The target is a CPXCG motif-containing cysteine-rich protein from the Bacteroidota/Chlorobiota group.

Target sequence: MAPPTRYSFPNAPHAVNVREQSFTCPHCWETTAVLVDPSVREQTYIEDCGVCCRPLRVHIVAQGGRVVSFDVQPTQ

Starting nanobody (VHH), numbered sequentially: EVQLVESGGGLVQPGRSLTLSCAASGFTIPWLSMGWYRQAPGKQRELVAAIWGAETTEADSVKGRFTISRDNAKNSIYLQMNSLRPEDTALYYCAALDSSEQKMYWGQGTQVTVSS

Structure prediction before any mutation:
Amino acid sequence: MAPPTRYSFPNAPHAVNVREQSFTCPHCWETTAVLVDPSVREQTYIEDCGVCCRPLRVHIVAQGGRVVSFDVQPTQ
Amino acid sequence: EVQLVESGGGLVQPGRSLTLSCAASGFTIPWLSMGWYRQAPGKQRELVAAIWGAETTEADSVKGRFTISRDNAKNSIYLQMNSLRPEDTALYYCAALDSSEQKMYWGQGTQVTVSS
């Protein structure tokens, strides 16, 4: 199977494609995206905004391979 | 129902100061990103300043002149505009971003005119 253009997370318990989650960055109010592994039920990580480069604490809840909750918080 | 109500606009001379206020109802503002946009006739809207938690963002064109602040007890944000210039003339909108719902809320706008 050819890999998707997006990165697949290693060690996933089943085959999964990393998805882009689009959102408006609360720092700069520009549209950007982060990569999400929807096979993980709940995840929190730090990602820099692709436009303003300021850090975002990303919290994601997924169920059944679908993102059911997406939120970003400031790191400081 | 979420509402944002701006006030404080008006006509002022260059070099003077003005404070805009935005009162929010229907939500508690400390956890939302809130800010000010402006749009002059014939131009695209632009972000002027935003406040999210303790962090602020200001457009390069207003740095050193405009300061955004928040008063959680009054559920309000403010834009202090100093050293006003004619190019600051615009309709100023209060806005709020709920990042968990990815929803933007907008006020009706308040006009600021800087002219001799």

All structures and judgments of binding described here come from calculation, not from experiment.

The first step, A50D+T57V, gives a far poorer predicted binder than the starting design, which remains the parent. In the parent's CDR2, Ala50 lies against target Trp29, while Thr57 hydrogen-bonds to target Arg54 and the His27 backbone. The variant cannot be placed reliably, plausibly because it puts a charge beside the indole ring and removes a hydrogen-bonding hydroxyl.

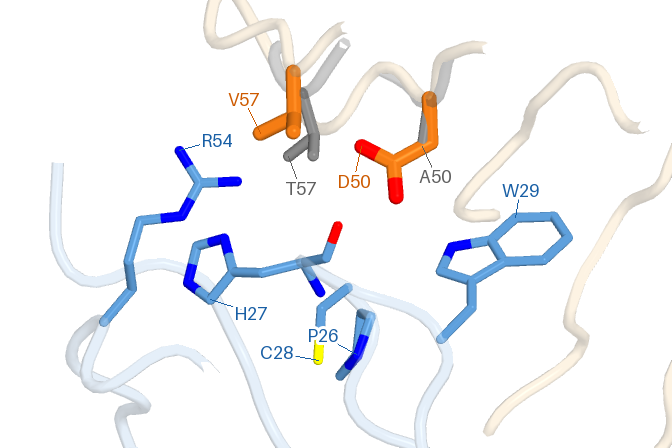
A50D+T57V on the parent's pose, with old side chains gray, new ones orange and target residues, including His27, Trp29 and Arg54, blue. Throughout, dashed lines are the polar contacts of just the one model drawn; some don't hold up in repeat predictions, and the text doesn't count them.

Step 2, E55L+A95V, is superior by the score and becomes the parent. In CDR2, Glu55 touches target His27, whereas Leu55 meets target Arg54 and Gln76. In CDR3, Val95 keeps alanine's contact with target Trp29, and Ser99 gains one with target Pro26. Valine may fill the space beside the indole more fully, although neither substitution is tested alone.

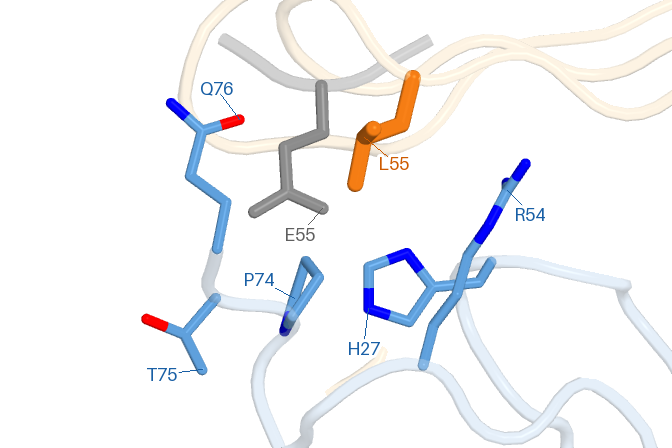
E55L near target His27, Arg54 and Gln76.

L55E+S99V, step 3, outperforms the parent in silico. The restored Glu55 regains target His27 and forms a salt bridge with Arg54. In CDR3, Val99 gives up serine's hydrogen bond to the target Val72 backbone, but still touches Pro26 and Val72 and adds Phe23 and Phe70. The nonpolar packing and charge pairing seem to outweigh that loss, along with binder Gln102's withdrawal from target Phe23 and Thr24. The parent now carries A95V+S99V.

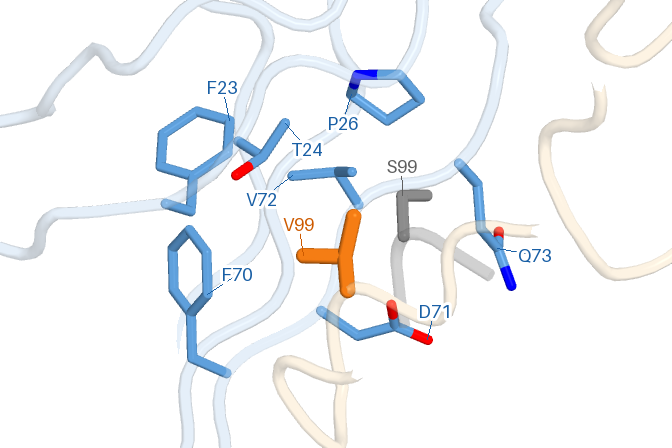
S99V among target Phe23, Pro26, Phe70 and Val72.

In step 4, W52L+E55Q+L97V is strongly disfavored by the calculation. The parent's CDR2 Trp52 spans target Pro26, His27, Leu56 and Val72 through Pro74, and its CDR3 Leu97 covers target Thr24, Pro26 and Trp29. No dependable complex emerges for the variant. The smaller side chains probably leave gaps, and neutral Gln55 cannot keep the salt bridge to target Arg54.

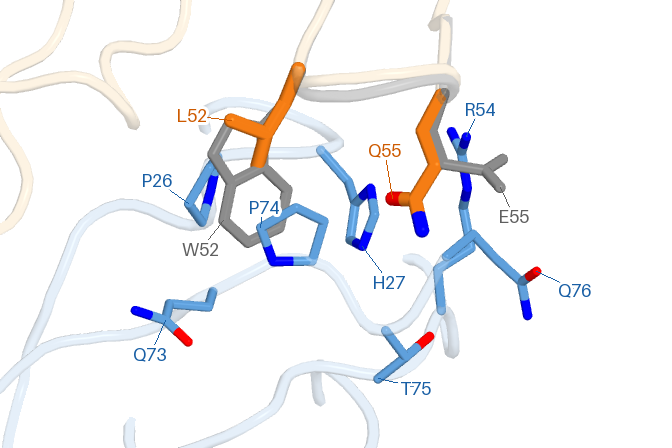
W52L+E55Q overlaid on the parent's pose, near target Pro26, His27 and Arg54.

Step 5, I29V+V95A+S100T, is inferior by the score. Binder position 29, in CDR1, has no stable target contact before or after. Ala95 still touches target Trp29, and Thr100 in CDR3 turns serine's contact with target Asp71 into a hydrogen bond. Framework Leu47 gains target Cys28, while binder Val99 loses target Phe70. Thinner packing at positions 95 and 99 may cost more than the new contacts return.

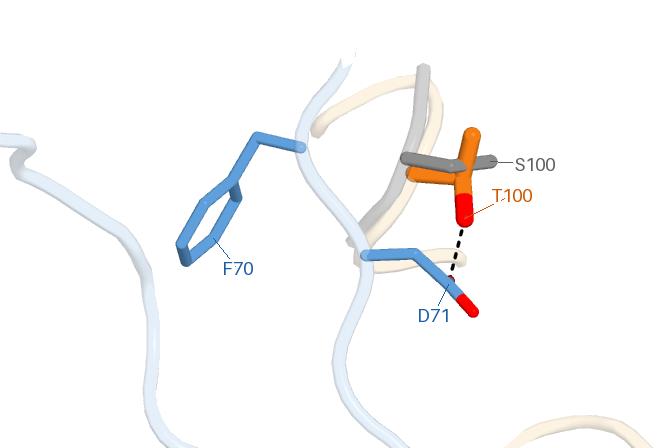
S100T beside target Phe70 and Asp71.

The CDR3 pair Q102D+M104D, step 6, is predicted to be highly deleterious. In the parent, Gln102 only grazes target Gln21 and Ser22, but Met104 rests on target Trp29. Neither aspartate holds a contact, and binder Leu97 loses target Pro26, although Ser100 gains a hydrogen bond to target Asp71. Removing nonpolar cover from the indole is a likely cause.

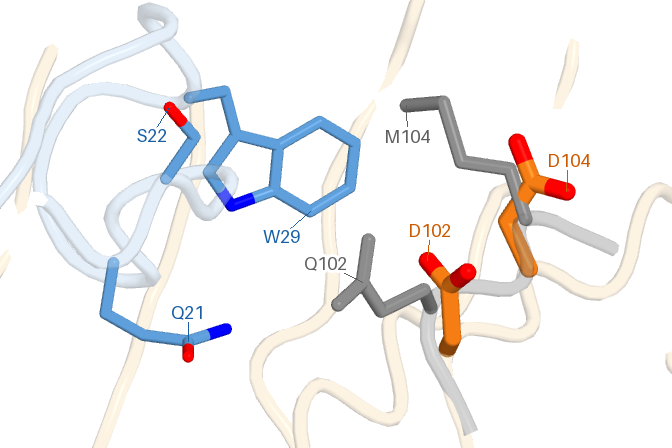
Q102D+M104D with target Gln21, Ser22 and Trp29.

With L97E+S100N, step 7 underperforms in silico by a wide margin. The variant's binding mode is unresolved, so its contacts are unknown. Glu97 would bring a carboxylate to the surface formed by target Thr24, Pro26 and Trp29, where leucine sits in the parent. Burying that charge seems costlier than exchanging one polar residue for another beside target Asp71.

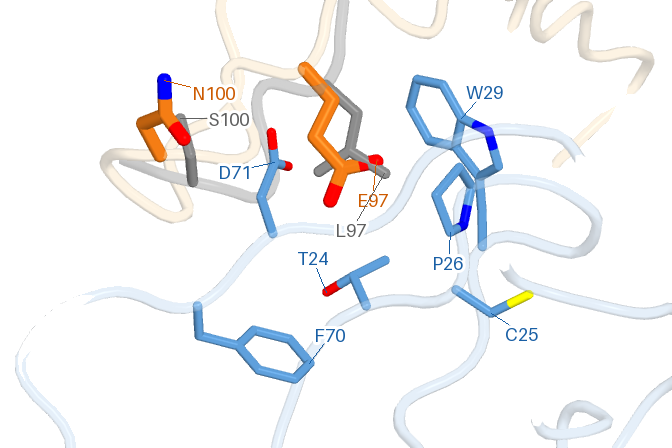
L97E+S100N on the parent's pose, near target Pro26, Trp29 and Asp71.

Step 8 introduces S33F+A96F and yields a much poorer predicted binder. The parent's Ser33, in CDR1, nestles against target Pro26 and Trp29, hydrogen-bonding to the proline backbone and to the tryptophan, which CDR3 Ala96 only brushes. Phenylalanine lacks serine's hydroxyl and may be too large for either site, which could explain why no reliable complex is obtained.

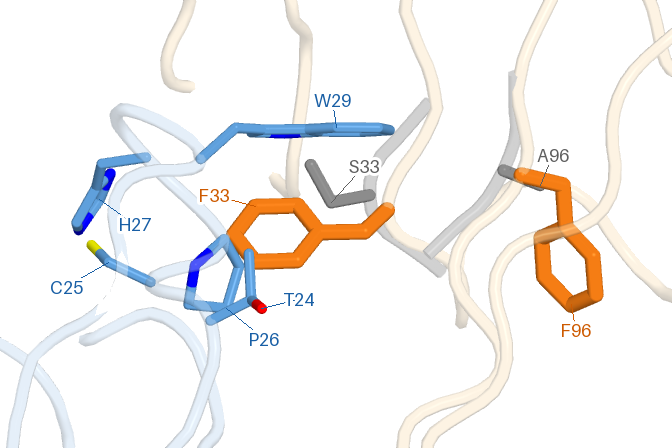
S33F+A96F superimposed on the parent's pose, with target Pro26 and Trp29.

In step 9, M34Y+W52N+M104Y is far inferior by the score. The variant has no trustworthy placement. Asparagine is unlikely to replace the broad face that binder Trp52 presents to target Pro26, His27 and their neighbors. The tyrosines may also disturb the fit around target Trp29, which binder Met104 contacts and CDR1 Met34 scarcely reaches.

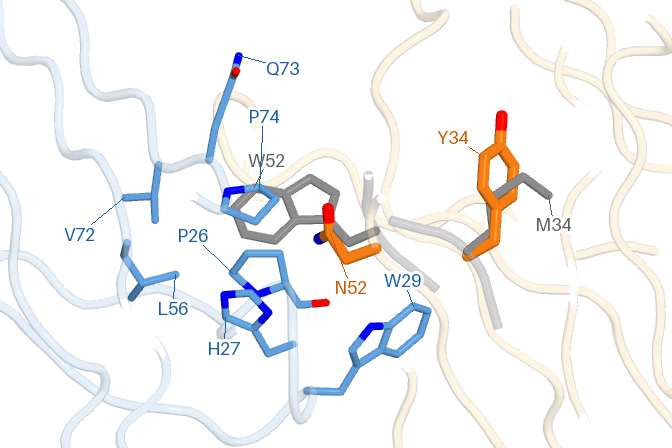
W52N+M34Y with target Pro26, His27, Trp29 and Pro74.

P30S+M104P, step 10, is heavily disfavored by the calculation. The parent's Pro30, in CDR1, makes no lasting target contact, so suspicion falls on position 104. Proline there would remove the methionine lying against target Trp29 and could distort the CDR3 backbone, but the modelled complex is too uncertain to confirm this.

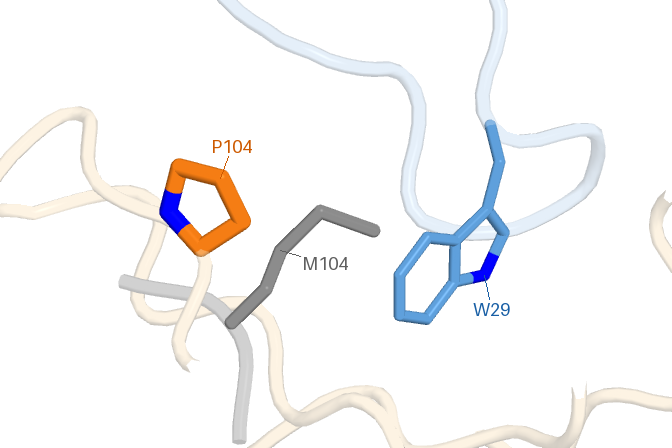
M104P beside target Trp29.

Step 11, A50F+V95D, is predicted to be severely deleterious. Both Ala50 and Val95 of the parent border target Trp29, and the variant finds no convincing orientation. Phenylalanine may crowd the indole, while aspartate would place a charge in its nonpolar surroundings. As in step 1, replacing small nonpolar residues here appears costly.

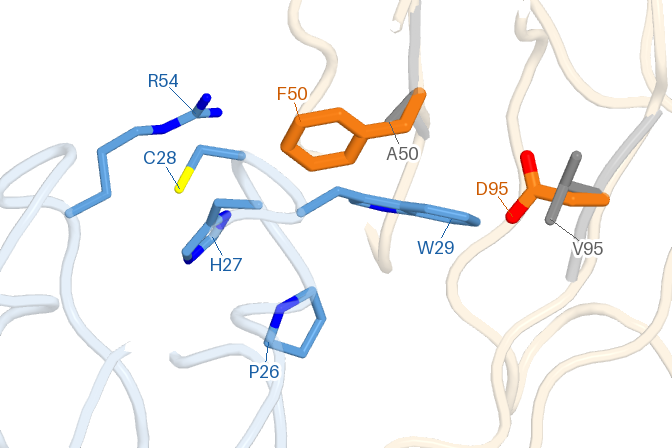
A50F+V95D on the parent's pose, around target Cys28 and Trp29.

In step 12, G35N+V99A+S100L greatly underperforms in silico. No new contacts can be assigned with confidence. Alanine would shorten binder Val99's reach toward target Phe23 and Phe70, and Leu100 would set a nonpolar group by target Asp71. Asn35 adds a side chain in CDR1, where glycine just skims target Trp29 and room may be scarce.

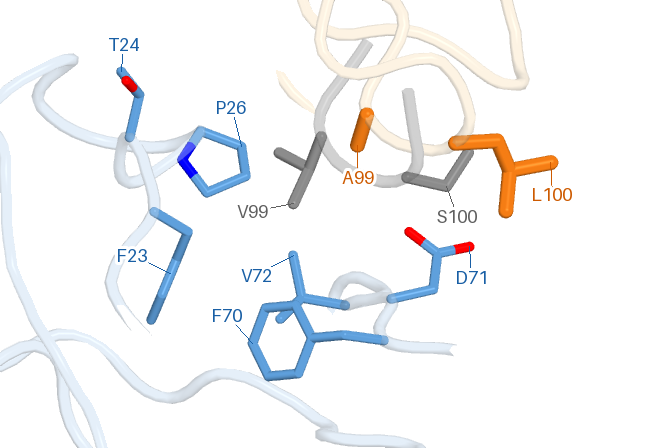
V99A+S100L overlaid on the parent's pose, near target Phe23, Phe70 and Asp71.

Step 13 combines W52F+T57E+S100Y and is far inferior by the score. Phe52 retains target Pro26, His27, Gln73 and Pro74 but no longer reaches Leu56 or Val72. Glu57 forms a salt bridge with target Arg54 but lacks threonine's hydrogen bond to the His27 backbone, and Tyr100 touches target Asp71 as serine does. The added charge pair apparently cannot compensate for a smaller ring and a lost backbone bond.

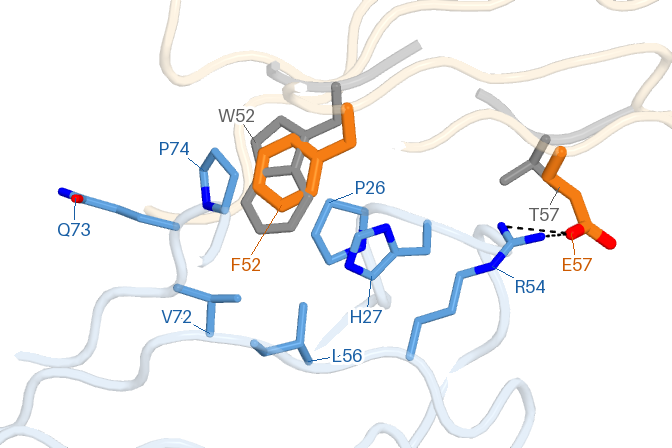
W52F+T57E with target His27, Arg54, Leu56 and Val72.

T56V+L97M, step 14, gives a poorer predicted binder. Binder position 56, in CDR2, hydrogen-bonds to target Arg54 through its backbone, so valine preserves that link. Met97 keeps leucine's contacts and adds target Cys25. The contacts do not explain the decline, though ordering a more flexible side chain could carry a cost.

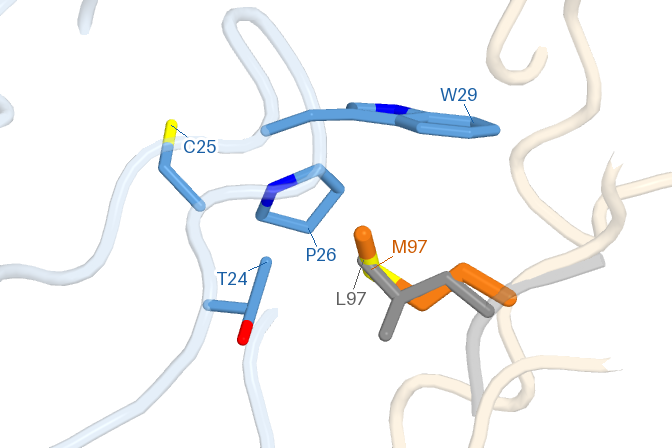
L97M against target Thr24, Cys25, Pro26 and Trp29.

In step 15, P30S+W52G+Q102D is strongly disfavored by the calculation. Neither Ser30 nor Asp102 engages the target, but the residues they replace make little or no contact either. Gly52 leaves only glancing contact with target Pro26, His27 and Pro74. Binder Leu97 also loses target Pro26, and Val99 loses target Phe70, suggesting that the tryptophan helps seat CDR3 as well.

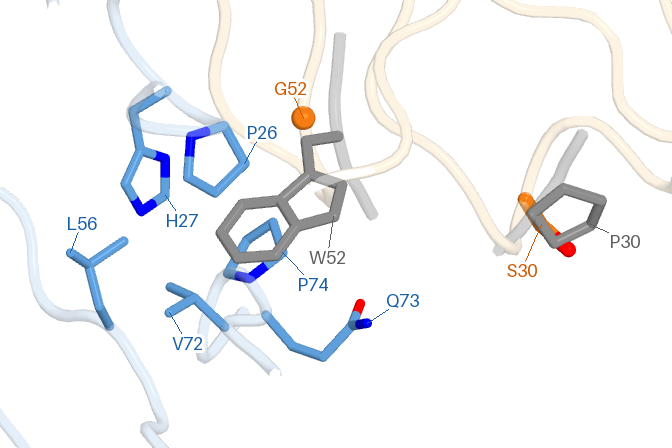
W52G+P30S with target Pro26, His27, Val72 and Pro74.

Step 16, I29V+P30S+E58Y, is favored by the calculation, and all three substitutions pass into the parent. None of these positions, in CDR1 and CDR2, has a persistent target contact before or after. The only gain is that binder Thr57 now also rests against target His27, so the benefit may be indirect, perhaps through loop shape. The result also suggests that I29V and P30S are not the main liabilities in steps 5, 10 and 15.

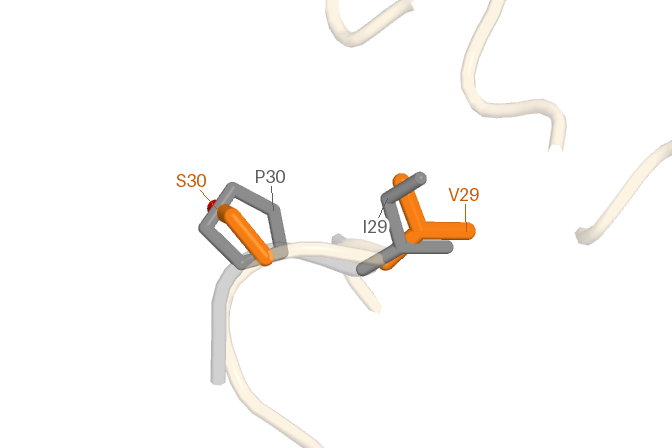
I29V+P30S, with no target residue near enough to be drawn.

S33M+S100G, step 17, is predicted to be highly deleterious, and the parent is retained. The variant cannot be positioned with confidence. As in step 8, a larger side chain without a hydroxyl replaces binder Ser33, presumably breaking its hydrogen bonds to target Pro26 and Trp29. Gly100 also removes the side chain next to target Asp71 and may loosen CDR3.

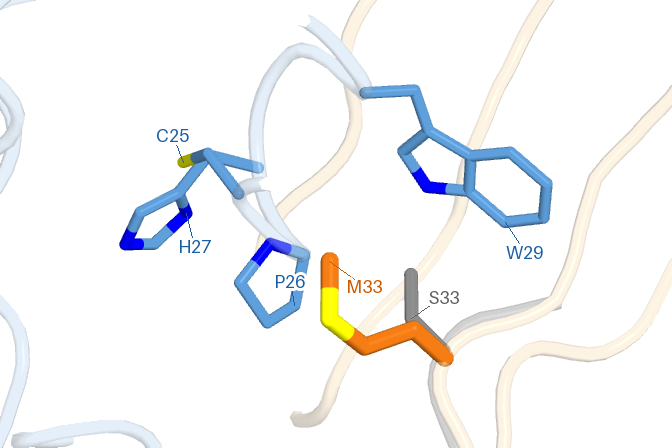
S33M on the parent's pose, near target Pro26 and Trp29.

The best design overall is that of step 16, which differs from the start by I29V+P30S+E58Y+A95V+S99V. It is far superior to the start by the score, and its interface is predicted with confidence.

Final sequence: EVQLVESGGGLVQPGRSLTLSCAASGFTVSWLSMGWYRQAPGKQRELVAAIWGAETTYADSVKGRFTISRDNAKNSIYLQMNSLRPEDTALYYCVALDVSEQKMYWGQGTQVTVSS

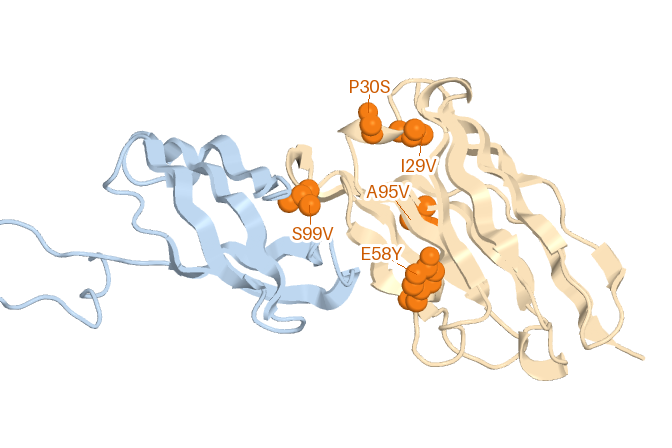
The whole final complex, with the target pale blue, the binder pale orange and side chains that differ from the start as orange spheres.

The predictions favor a binder that encloses target Trp29 and covers the neighboring Pro26 and His27. Binder Tyr37, Leu47, Ala50, Val95, Leu97 and Met104 give the indole a largely nonpolar lining, and the small Ser33 supplies hydrogen bonds. Position 52 appears to need tryptophan's full breadth, since every variant with a smaller residue there fares far worse, though always alongside other substitutions. The favored designs also place valine at 99, facing target Phe23 and Phe70, and serine at 100, by target Asp71. Polar contacts with target His27 and Arg54 come from Glu55, Thr57 and the backbone of binder residue 56.

The calculations disfavor variants that put acidic residues around target Trp29, add bulk at binder positions 33 or 50, or introduce proline at 104. An extra contact or salt bridge does not ensure a better predicted binder, and the favored variants leave the core intact while extending nonpolar packing or adjusting residues outside it.